The starting design is a helical minibinder of 92 residues, lying across the strands and adjoining loops of its target, a phenylacetic acid degradation-like protein from Companilactobacillus. Every structure and binding verdict here comes from computation, not experiment.

Target sequence: MNLLENLGIKVIEKSKKKVVLEMAIEDKHLQPYKIMHGGLNAVLAETAGSIGANLNIQDEGFAAVGVDIMTHQLNKIKDGIVIAEATPVRVGRNIQTWQAFTHKKGSAINASLSTMTLKKVKVD

Starting design: SNNDDYSEAAQLARNFASFFQSKDPAQKELLKQAIKNQAKTYGLKKVFENLDFEKVTIKTLEKKEKEWKKKDKETGKILKEMVDFLKKYLKQ

The binder's Asp5 and Tyr6, in a loop near its N-terminus, rest against target Ile83. Helix 1 sets Arg14 beside target Glu85 and His103 and hydrogen bonds to target Asn110, while helix 2 crosses target His72, Phe101, Leu113 and Thr87. Each candidate mutates the binder and is judged against the reference, the best design so far.

Q: Quick check on Arg14Pro: predicted gain, loss, or wash?

A: A large loss. In helix 1, Arg14 forms a salt bridge with target Glu85, hydrogen bonds to target His103 and leans on target Ala108. Proline cannot reproduce those polar contacts and may distort the helix, though the candidate cannot be placed reliably on the target.

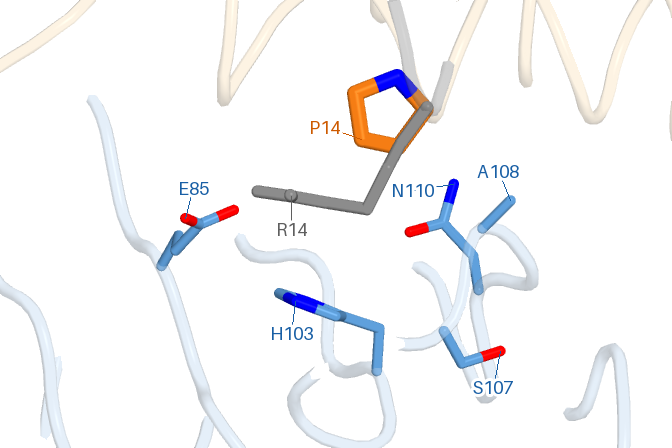
Arg14Pro laid onto the earlier pose, with the old side chain gray, the new one orange, and target Glu85, His103 and Ala108 blue. The close-ups each come from a single predicted structure, whose polar contacts are dashed; a bond that most other predictions lack is treated as absent in the text.

Q: Is the candidate with Arg14Ala and Gln27Leu expected to bind worse?

A: Yes, far worse. Alanine suits a helix but lacks arginine's reach, and leucine replaces a helix 2 glutamine that touches target Leu74. No dependable pose emerges, and neither mutation can be blamed alone.

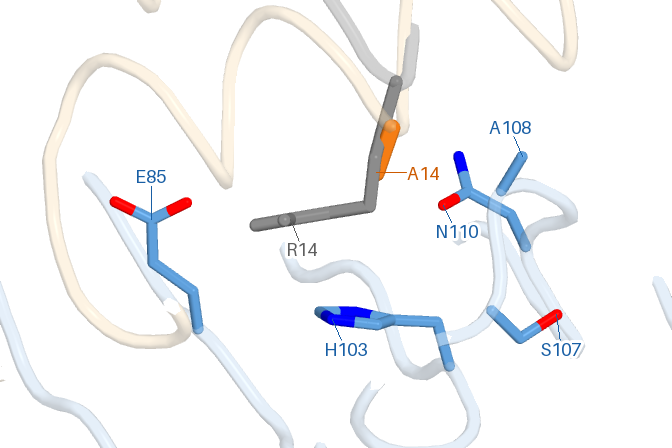
Arg14Ala with target Glu85, His103 and Ala108.

Q: Compare Leu30Tyr with the reference: which is predicted to bind more tightly?

A: Leu30Tyr, which becomes the reference. Both side chains reach from helix 2 to target His72, so the local contacts do not explain the gain. Elsewhere, binder Gln11 shifts from target Glu85 to target Phe101 and Asn110. Binder Arg14 gains target Ile109 and loses its salt bridge, suggesting that the bridge is dispensable.

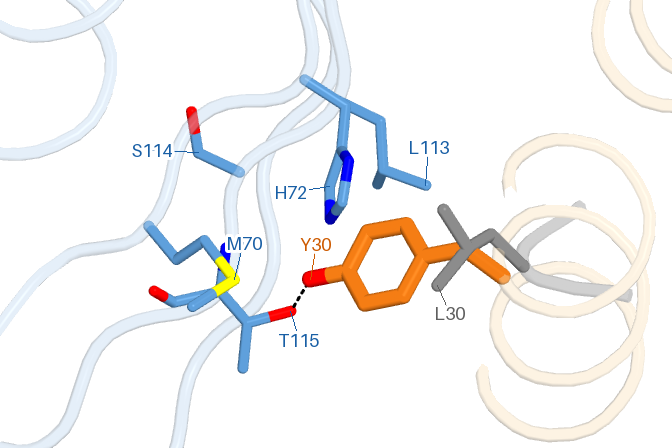
Leu30Tyr with target Met70, His72 and Leu113.

Q: Is Tyr89Phe a computed gain, loss, or wash?

A: A wash, so tyrosine stays. Either ring, on helix 5, rests against target Ala108. The hydroxyl seems to add little beside that small nonpolar residue.

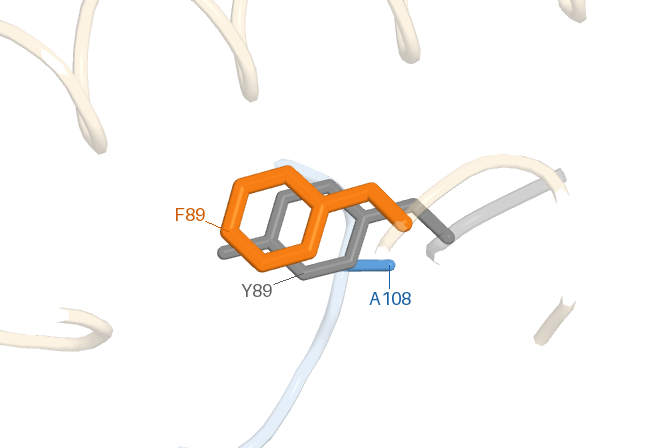
Tyr89Phe with target Ala108.

Q: Are Tyr6Val and Ser18Asn together predicted to weaken binding?

A: Yes, greatly. Valine keeps the binder loop's backbone hydrogen bond to target Lys18, but loses tyrosine's packing against target Val20 and Ile83 and its hydrogen bond to target Glu22. In helix 1, Asn18 keeps serine's bond to the backbone of target Asn110 and adds packing there and on target Ile109. The missing ring is the likelier cause, although it is not tested alone.

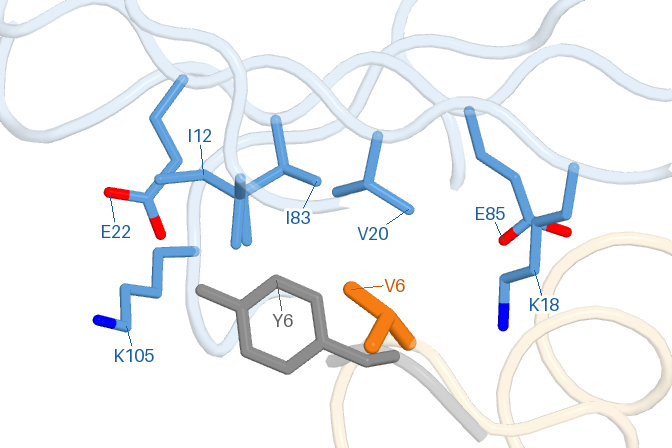
Tyr6Val with target Lys18, Val20, Glu22 and Ile83.

Q: Leu31Phe or the reference: which has the tighter modelled binding?

A: The reference, by far. Leu31, in helix 2, only grazes target Leu74 and Leu113. Phenylalanine settles against target Leu74, but binder Gln27 loses that contact and binder Ala34 loses target Leu113. The larger ring may crowd its neighbors off the surface.

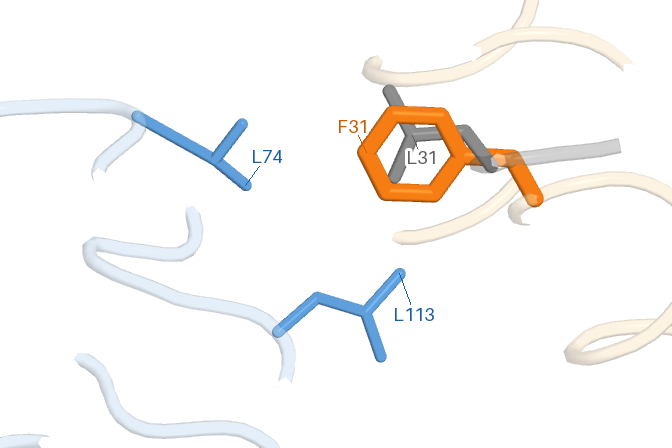
Leu31Phe with target Leu74 and Leu113.

Q: What is the prediction for Arg14Tyr: gain, loss, or wash?

A: A large loss. The reference's Arg14 lies along target His103, Ala108 and Ile109. A rigid ring may be unable to follow the path of that flexible chain, but the candidate's placement is too uncertain to tell.

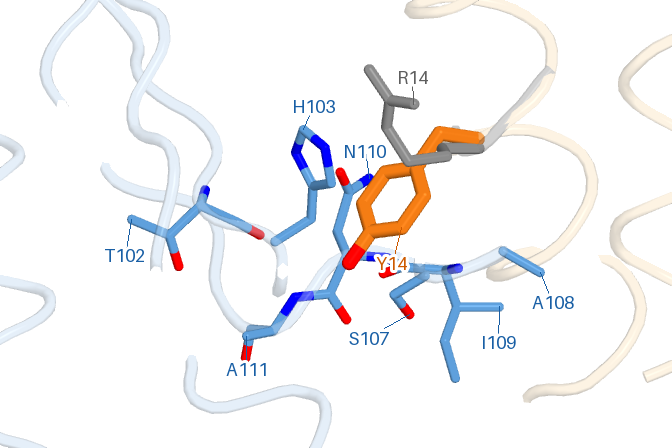
Arg14Tyr laid onto the earlier pose, with target His103, Ala108 and Ile109.

Q: Is the Asp5Tyr candidate expected to bind worse?

A: Yes, worse. Tyrosine preserves this loop position's hydrogen bonds to target His103 and the backbone of target Gly106, and still touches target Lys105. It loses target Ile83, however, and removes a negative charge that probably suits the nearby lysine.

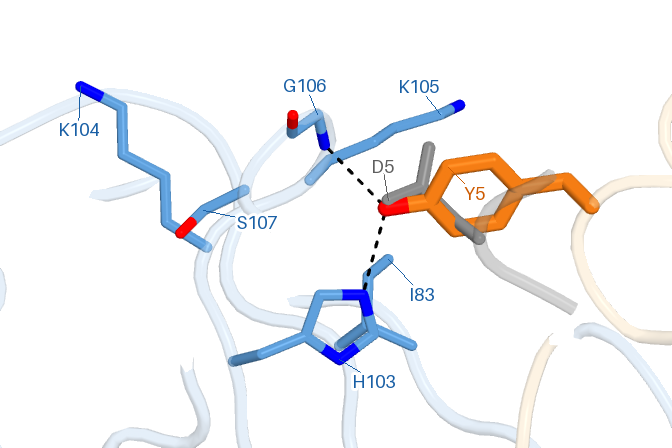
Asp5Tyr with target Ile83, His103, Lys105 and Gly106.

Q: Compare Tyr30Gly with the reference: which is computed to bind more tightly?

A: Neither; they look equivalent, and tyrosine stays. Glycine gives up most of the contact with target His72, but binder Gln27 now touches that histidine and bonds to the backbone of target Gln73, while binder Gln21 bonds to target Asn75. These neighbors may compensate for the missing ring.

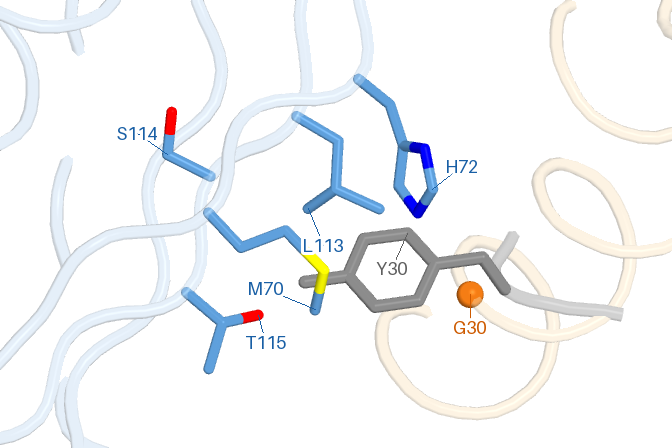
Tyr30Gly with target Met70, His72 and Leu113.

Q: Quick check on Gln21Thr: predicted gain, loss, or wash?

A: A wash, and it is not kept. Gln21, in helix 1, just brushes target Asn75 and Ile109, and the shorter threonine makes no lasting contact. There is apparently little to lose.

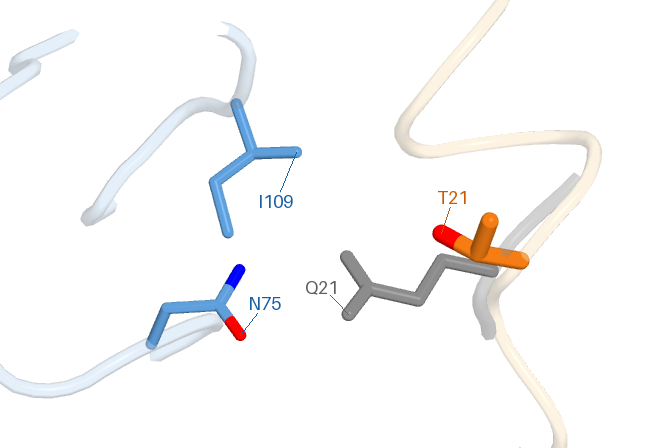
Gln21Thr with target Asn75 and Ile109.

Q: Is Arg14Phe predicted to bind the target worse?

A: Yes, far worse. Arginine's fit against target His103, Ala108 and Ile109 gives way to a complex with no trustworthy arrangement. Since both aromatic replacements fare badly, tyrosine's hydroxyl is unlikely to be the problem; arginine's shape, charge or both probably matter.

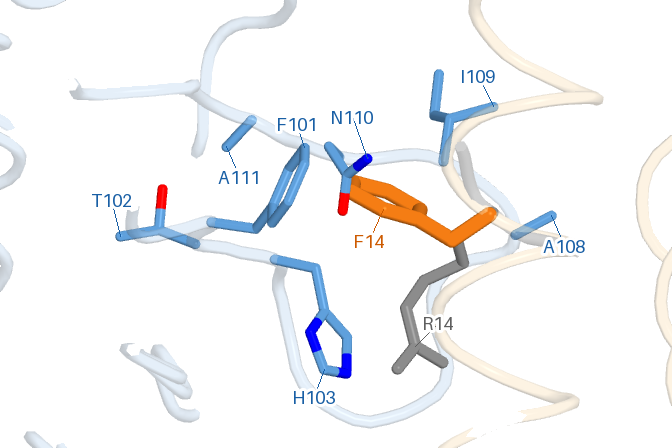
Arg14Phe laid onto the earlier pose, with target His103, Ala108 and Ile109.

Q: Ala34Thr or the reference: which is expected to hold the target more tightly?

A: The reference, by a wide margin. Ala34, in helix 2, sits against target Phe101 and Leu113 while its backbone hydrogen bonds to target Gln99. Threonine keeps the packing but loses the bond. Its branched side chain, also less favorable in a helix, may prevent such a close approach.

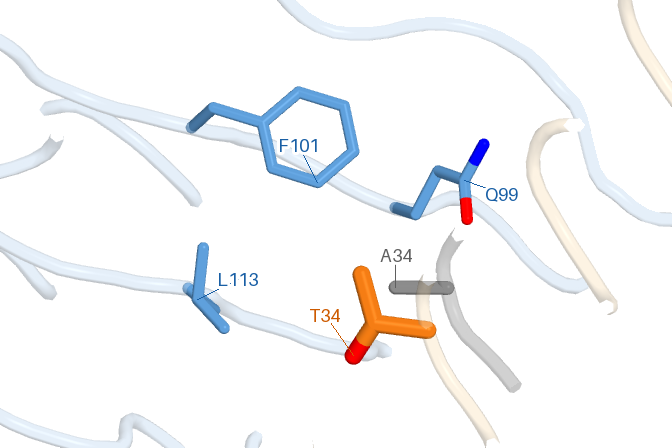
Ala34Thr with target Gln99, Phe101 and Leu113.

Q: Is Gln11Asp a modelled gain, loss, or wash?

A: A loss. From helix 1, Gln11 touches target Phe101 and hydrogen bonds to target Asn110. Aspartate trades both for a salt bridge with target Lys18, but also lies close to the negative target Glu85. Repulsion and lost contacts plausibly outweigh the new bridge.

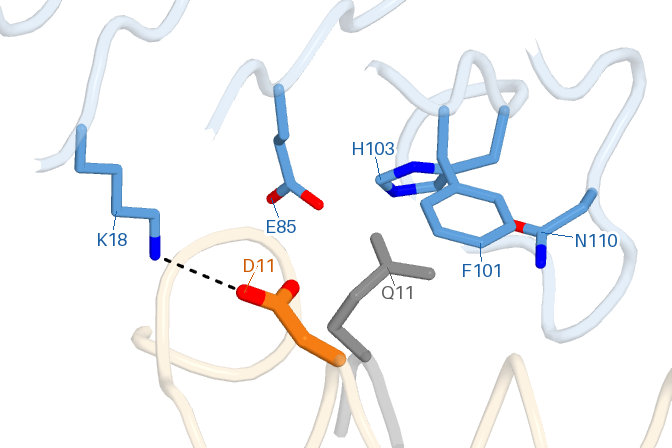
Gln11Asp with target Lys18, Glu85, Phe101 and Asn110.

Q: Is the Asn15Ser candidate expected to bind worse?

A: No, better, and it becomes the reference. Asn15, in helix 1, touches target Phe101 and hydrogen bonds to target Asn110, whereas serine only skims both. Binder Leu31 now reaches target Phe101, so the smaller residue may let helix 2 settle, though the contacts do not clearly account for the gain.

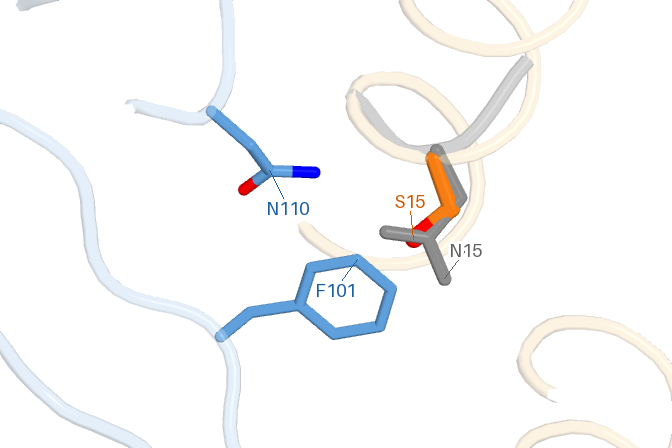
Asn15Ser with target Phe101 and Asn110.

Q: Compare Gln38Leu with the reference: which is predicted to bind more tightly?

A: Neither, so glutamine stays. Leucine keeps this helix 2 position against target Phe101 and adds target Thr87. Meanwhile, binder Gln11 and Arg14 return to target Glu85 and give up other contacts, so the changes may cancel.

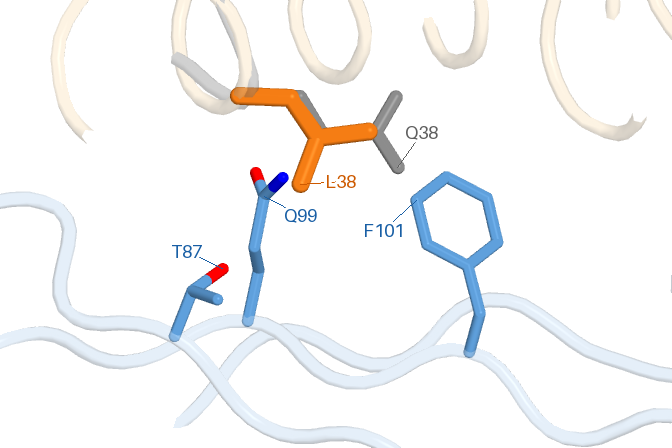
Gln38Leu with target Thr87, Gln99 and Phe101.

Q: Quick check on Ser18Asn with Gln21Glu: computed gain, loss, or wash?

A: A gain, and both are carried forward. Ser18 offers a hydrogen bond to target Asn110; asparagine bonds to both its side chain and backbone and nestles among target Leu74, Ile109 and Asn110. Binder Glu21 rests on target Ile109, which glutamine hardly reaches. Binder Ala17 also meets that isoleucine, and binder Ser15 bonds to target Asn110. Helix 1 appears to fit this target loop more snugly, though neither mutation earns sole credit. The result also strengthens the suspicion that Tyr6Val causes the loss in the earlier pairing.

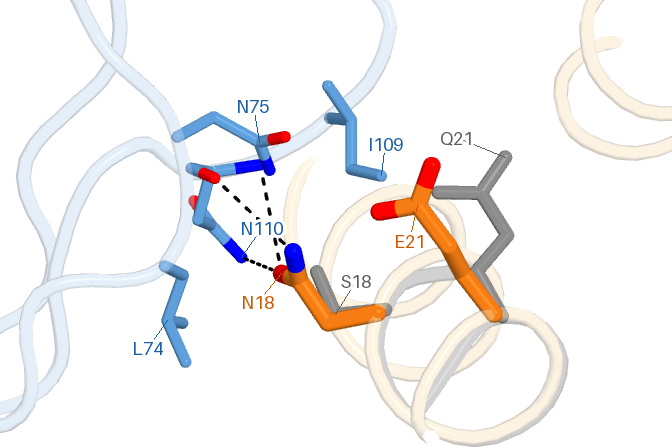
Ser18Asn and Gln21Glu with target Leu74, Asn75, Ile109 and Asn110.

Q: Is Asp5Trp predicted to weaken binding?

A: Yes, greatly. The binder's Asp5 fits against target Ile83 and Lys105, bonding to target His103 and the backbone of target Gly106. With tryptophan, no reliable binding position is found. As with tyrosine, a bulky neutral ring seems a poor substitute for a small acid here.

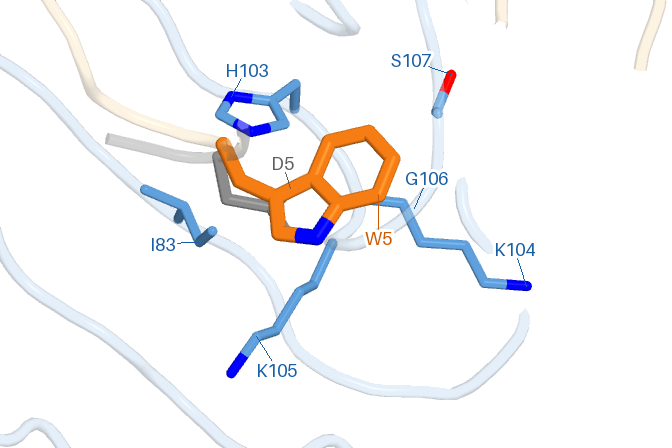
Asp5Trp with target Ile83, His103, Lys105 and Gly106.

The best design overall carries Asn15Ser, Ser18Asn, Gln21Glu and Leu30Tyr. It is predicted to bind far better than the starting design, and its interface is modelled with confidence.

Final design: SNNDDYSEAAQLARSFANFFESKDPAQKEYLKQAIKNQAKTYGLKKVFENLDFEKVTIKTLEKKEKEWKKKDKETGKILKEMVDFLKKYLKQ

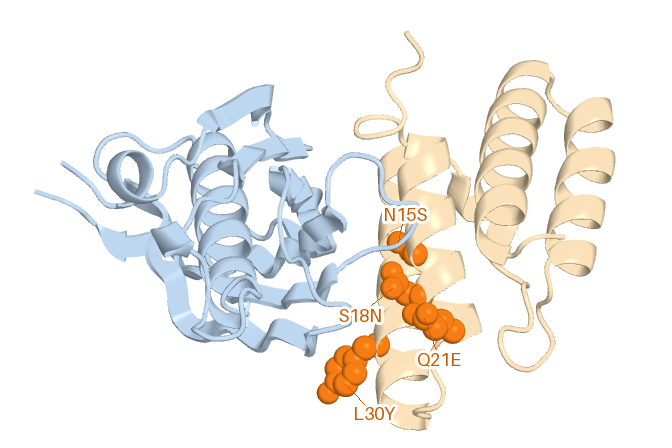
The final complex, with the target pale blue, the binder pale orange and the side chains that differ from the start as orange spheres.

The predictions favor a binder that follows the target loop from Lys105 to Asn110 while lying close over the neighboring strands. In the binder's own loop, they favor a small acid at position 5, beside target His103 and Lys105, and probably tyrosine at 6, spanning target Val20, Glu22 and Ile83. In helix 1, they favor neutral glutamine at 11, long, flexible arginine at 14, small serine at 15, and the pairing of Asn18 with Glu21 around target Ile109 and Asn110. In helix 2, they favor compact alanine at 34, over target Phe101 and Leu113.

Other binder positions look more forgiving: tyrosine beats leucine at 30 but glycine does about as well, while 38 accepts leucine and 89 accepts phenylalanine. The predictions argue against large rings at binder positions 5, 14 and 31, proline at 14, threonine's extra bulk at 34, and aspartate at 11, where it sits close to target Glu85.